The starting design was a helical minibinder of 63 residues, set against a STAS/SEC14 domain-containing protein from Marinicauda.

Target sequence: MDDLVLERSELGELNVFCVKLIGTNRYKESRANAEKLCDRLVRENRAGLLMDYTQCTLDHTTEQFAEIVTLFSARVPKSCVIAYVFAPENMMHALLMTKRLHQAGFTAGAFPVFEKAEEFLEERLS

Starting binder sequence: SFEELIKLIEKALELAEDKGKREFLKEVIKRFKKKPPSEELIEVAIEFFEGYLEELKKELAKQ

The binder's second and third helices covered a largely hydrophobic patch. Binder F24 and F48 lay against target F86 and M91, with F24 also reaching P88 and P112, and F48 reaching L95. Binder V28 and F49 added to the cover of M91, while binder F32, L41, V44 and A45 surrounded target M92. Binder R31 formed a salt bridge with target E89. All structures and effects given here came from structure prediction and may differ from real binding.

The binder mutation F49I was predicted to be tolerated. Isoleucine only grazed target M91, where phenylalanine had rested, but binder F32 gained contact with M91 and binder F48 with target P112, which may have compensated. The starting design remained the current lead.

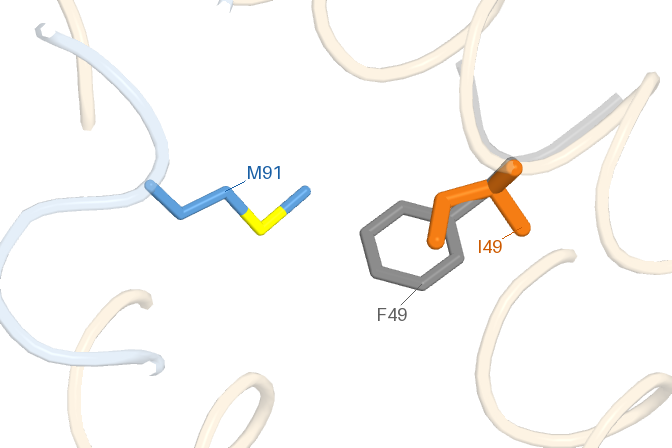
F49I beside target M91, with the old side chain in gray, the new one in orange and the target in blue. These views use one predicted model apiece and draw its polar contacts as dashes; the description keeps to bonds found in a majority of the models.

E40L/F48H/F49M was predicted to be severely damaging, and the binder could not be placed reliably. Binder E40 had only brushed target R100, whereas F48 and F49 had covered target M91. A polar histidine in that hydrophobic patch was a plausible cause, although the mutations were not separated.

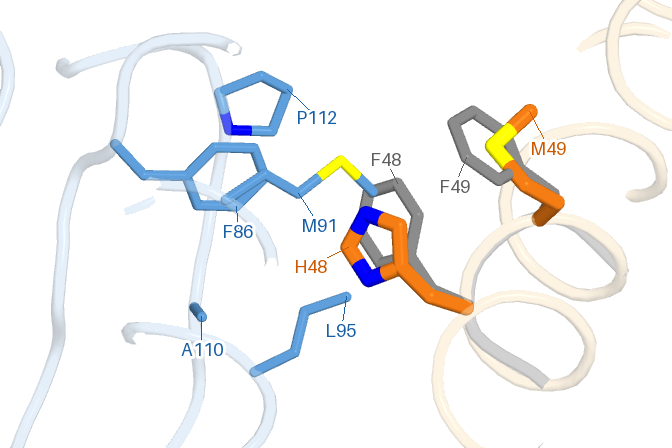
F48H and F49M laid onto the earlier pose, with target F86, M91, L95, A110 and P112.

With R31E, the modelled interaction got weaker. Glutamate still lay against target P88 and E89, but it replaced a salt bridge with a pairing of negative charges, which probably repelled each other.

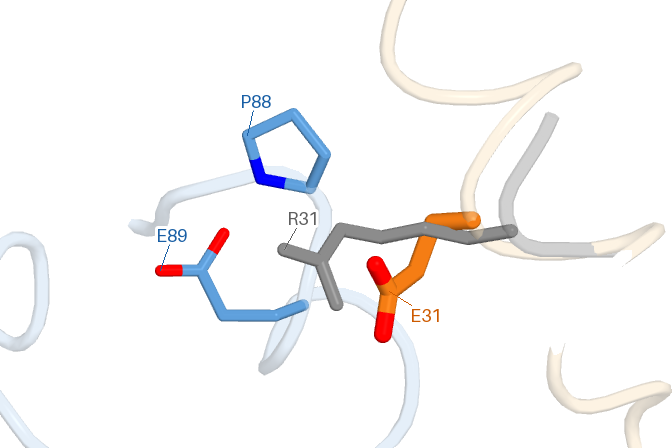
R31E next to target P88 and E89.

R31L left predicted binding essentially unchanged and was not retained. Leucine kept the contacts with target P88 and E89 without a salt bridge, and binder E27 now sat near the like-charged E89. The bridge thus appeared dispensable, suggesting that R31E had suffered mainly from its added negative charge.

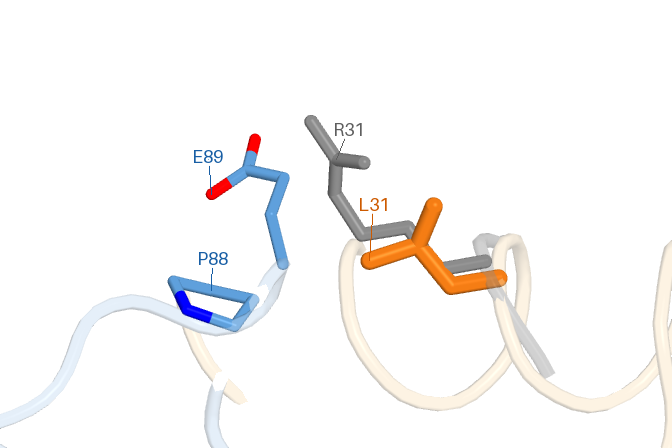
R31L next to target P88 and E89.

The V44I design was predicted to bind more tightly and became the current lead. Valine had touched target M92 and L95; isoleucine kept both and extended to L96 and K99. Its extra methylene group probably filled space along this target helix while preserving a branched, hydrophobic shape.

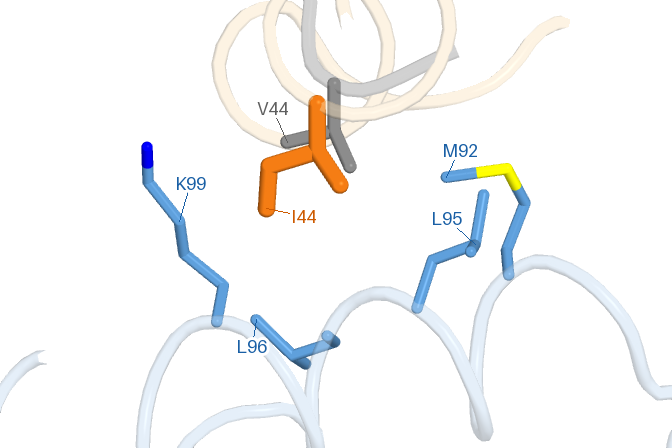
V44I among target M92, L95, L96 and K99.

I46M had no appreciable effect on the modelled interaction and was set aside. Although position 46 belonged to the binder's third helix, neither side chain engaged the target consistently.

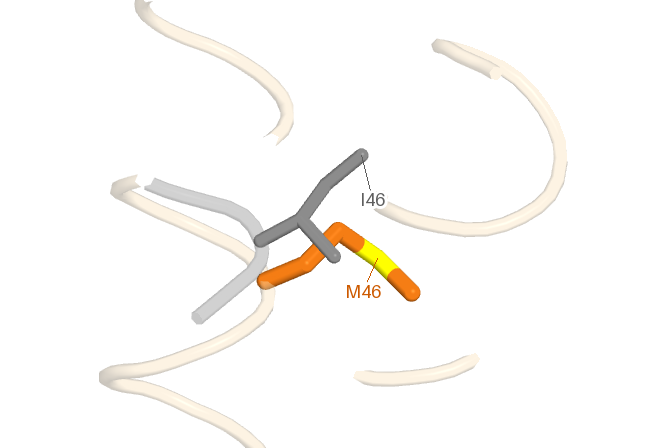
I46M, with no target residue close enough to be drawn.

K11D was predicted to be tolerated, and the current lead stood. This charge reversal lay in the binder's first helix, where neither lysine nor aspartate made lasting contact with the target.

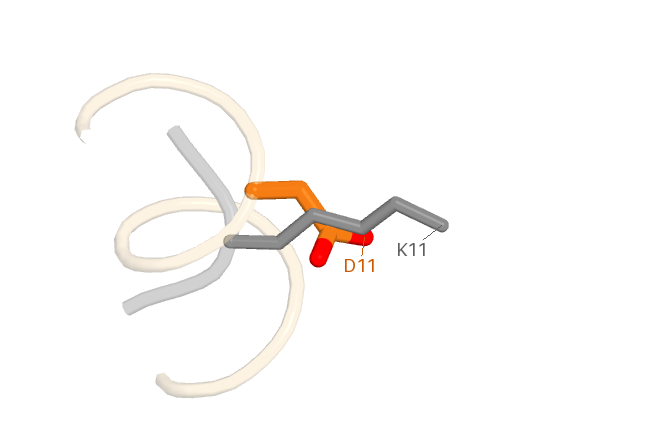
K11D, with no target residue near enough to appear.

S1G/K11D/L41E was predicted to stabilize the complex, and all three mutations were carried forward. Binder positions 1 and 11 stayed off the interface, while E41 kept leucine's contact with target M92 but gave up L96. Elsewhere, binder E59 gained a salt bridge to target K116, binder E40 lost one to target R100, and binder F24 slipped off target M91. These mixed changes did not clearly explain the gain. K11D alone had been neutral, but neither of the other mutations could be credited individually.

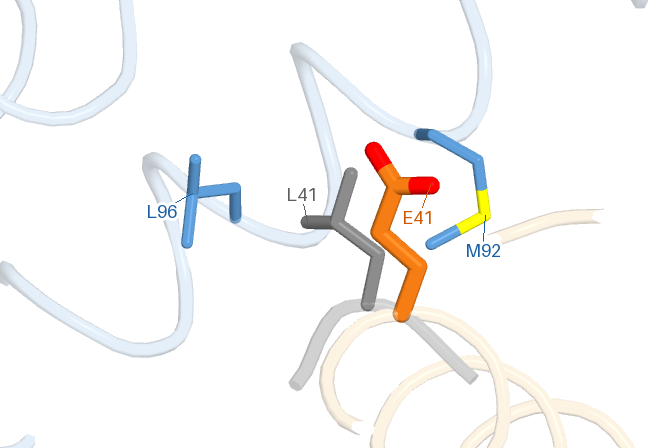
L41E beside target M92 and L96.

F48W was predicted to be advantageous and was adopted into the current lead. Tryptophan preserved the contacts with target F86, M91 and L95, reached P112, and formed a hydrogen bond to the backbone of target A110. Binder F24 also regained target M91. The indole probably suited this site because it combined a broad hydrophobic face with an NH donor, which phenylalanine lacks.

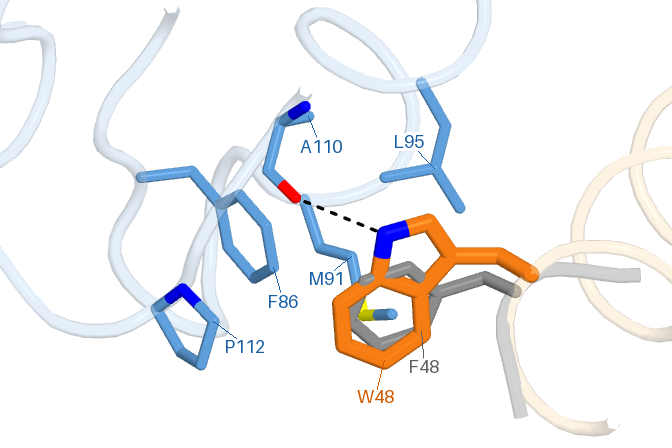
F48W with target F86, M91, L95, A110 and P112.

The F32Y design was predicted to bind more weakly. Tyrosine still rested on target M92, but binder A45 lost its contact with that residue. The added hydroxyl gained no hydrogen bond to the target and may have disturbed the fit around the methionine.

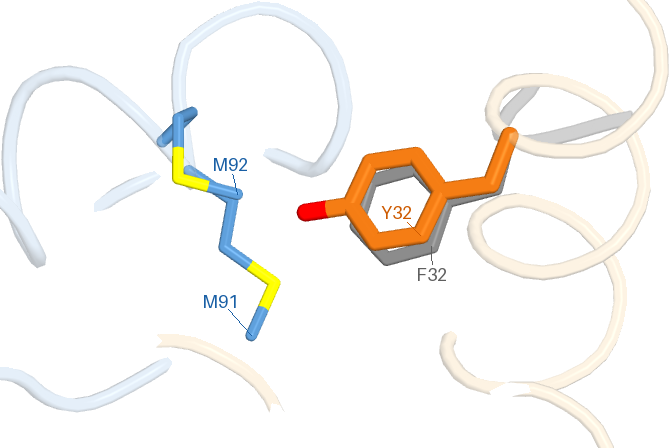
F32Y near target M91 and M92.

V28A/R31Y/F49I was predicted to destabilize the complex greatly, leaving no dependable binding arrangement. Binder V28 and F49 had both touched target M91, and binder R31 had paired with target E89. F49I alone had been tolerated in the starting design, but shrinking both neighbours of M91 may have removed too much cover. An effect of the bulky tyrosine could not be excluded.

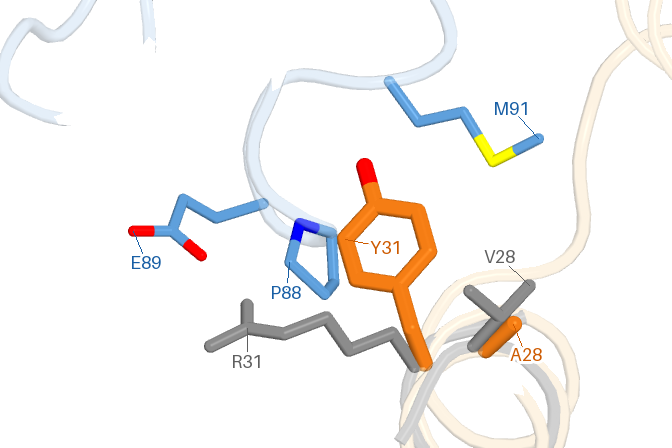
V28A and R31Y laid onto the earlier pose, with target P88, E89 and M91.

The modelled interaction got much weaker with F32M/I44F/E47Y. Binder M32 still met target M92. At binder position 44, phenylalanine kept target K99 but touched L96 in place of L95, while Y47 gave up glutamate's salt bridge to K99 and found no stable partner. Both the shifted packing and the lost charge pair could have contributed.

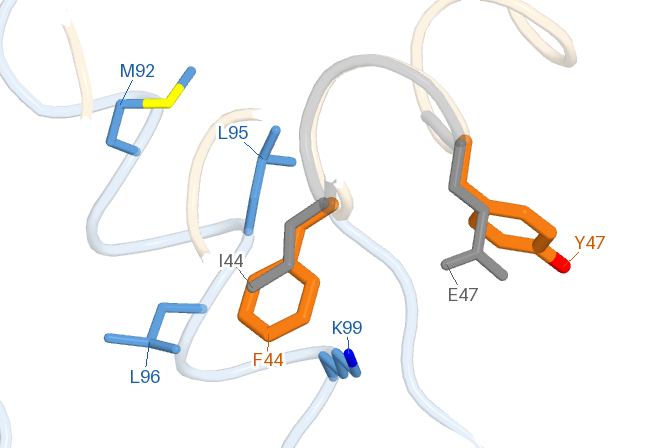
I44F and E47Y with target M92, L95, L96 and K99.

F49Q was predicted to be highly damaging, and the binder's position became uncertain. Phenylalanine had lain against target M91. Since isoleucine had been accepted here in the starting design, the likelier problem was a polar amide in hydrophobic surroundings, rather than the loss of the ring itself.

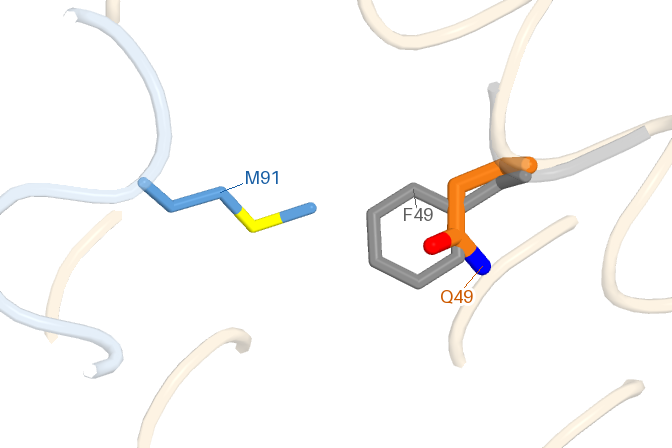
F49Q laid onto the earlier pose, beside target M91.

F24Y/E41Y/W48L was predicted to bind far more weakly, with no trustworthy placement on the target. Binder F24 and W48 had shared target F86, M91 and P112, and binder E41 had touched target M92. Leucine could supply neither the indole's surface nor its hydrogen bond, though either new tyrosine might also have been responsible.

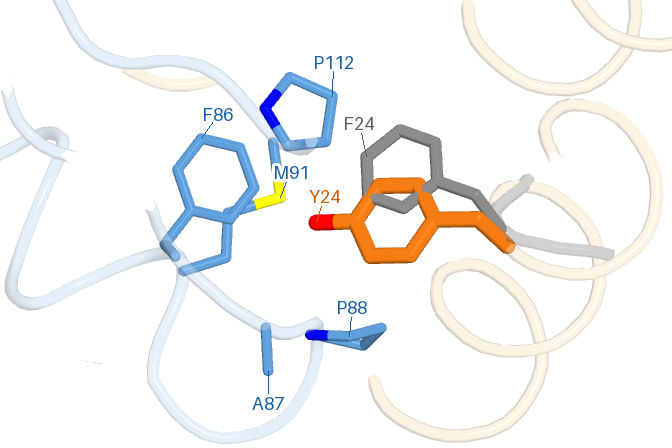
F24Y laid onto the earlier pose, with target F86, A87, P88, M91 and P112.

E40Q was predicted to be neutral and was not kept. In the current lead, binder E40 again formed a salt bridge with target R100, whereas glutamine made no persistent contact. That charge pair apparently contributed little, as is common for bridges exposed to water.

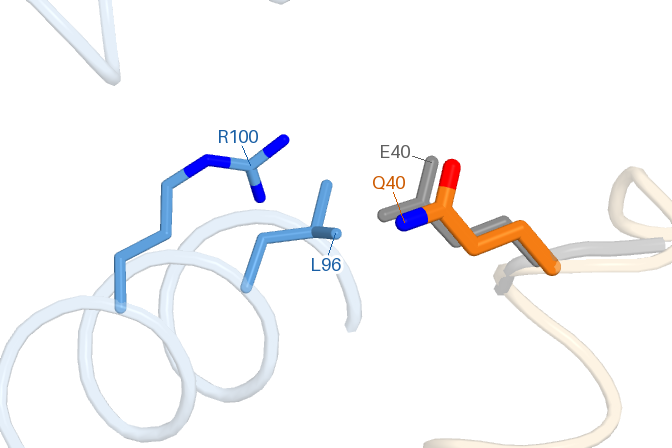
E40Q near target L96 and R100.

With W48Y, the modelled interaction got far weaker. Tyrosine held on to target M91 and L95 but lost F86, P112 and the hydrogen bond to the A110 backbone. Phenylalanine had reached F86 without needing that bond, so the tyrosine hydroxyl may have been poorly accommodated, besides failing to stand in for the indole NH.

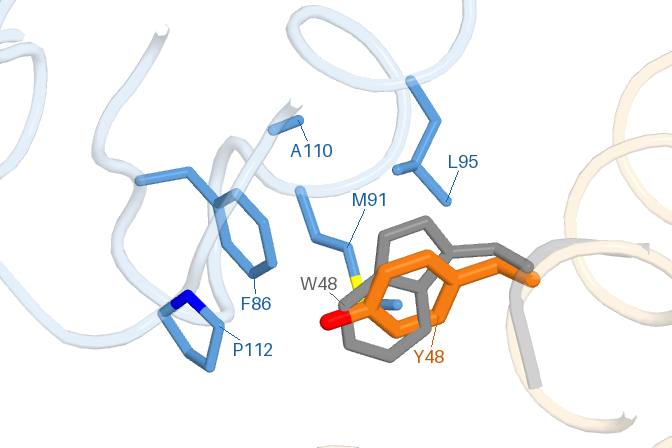
W48Y with target F86, M91, L95, A110 and P112.

A45M was predicted to destabilize the complex. Methionine added target M91 to alanine's contact with M92, but binder V28 lost M91 and binder F32 lost M92. The longer side chain probably crowded its neighbours away from the target.

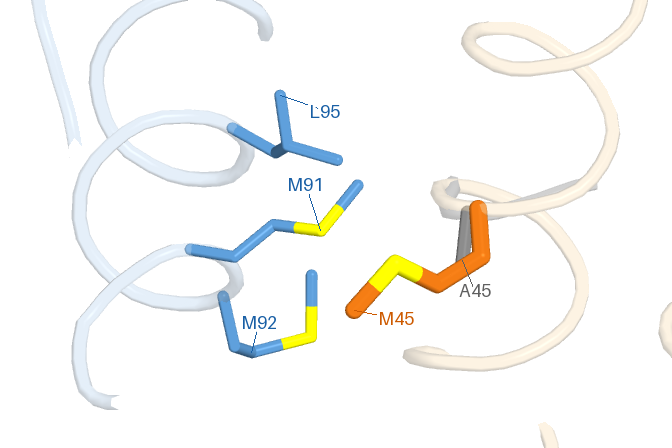
A45M among target M91, M92 and L95.

The best design overall was therefore the one reached with F48W, carrying S1G/K11D/L41E/V44I/F48W. It was predicted to bind much more tightly than the starting design, and its interface was modelled with confidence.

Final binder sequence: GFEELIKLIEDALELAEDKGKREFLKEVIKRFKKKPPSEEEIEIAIEWFEGYLEELKKELAKQ

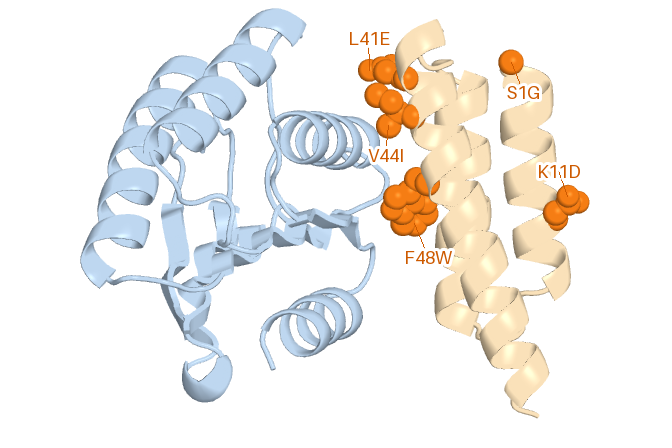
The whole final complex, with the target in pale blue, the binder in pale orange and side chains that differ from the start as orange spheres.

Taken together, the predictions favored a close hydrophobic fit around target F86, M91, M92 and L95. Tryptophan was the best residue tried at binder position 48, where it also bonded to the target A110 backbone, and isoleucine was preferred at 44, beside target L95 and K99. Position 49 called for a hydrophobic side chain, 32 for phenylalanine over tyrosine, and 45 for a small one such as alanine. Binder F24 and V28 completed the cover of target M91, although neither was varied alone.

Among the charge pairs, the predictions allowed the loss of binder R31 with target E89 and of binder E40 with target R100; the pairs of binder E47 with target K99 and binder E59 with target K116 were not tested in isolation. They argued against a negative charge at binder position 31, tyrosine at 32 or 48, a polar side chain at 49, and added bulk at 45.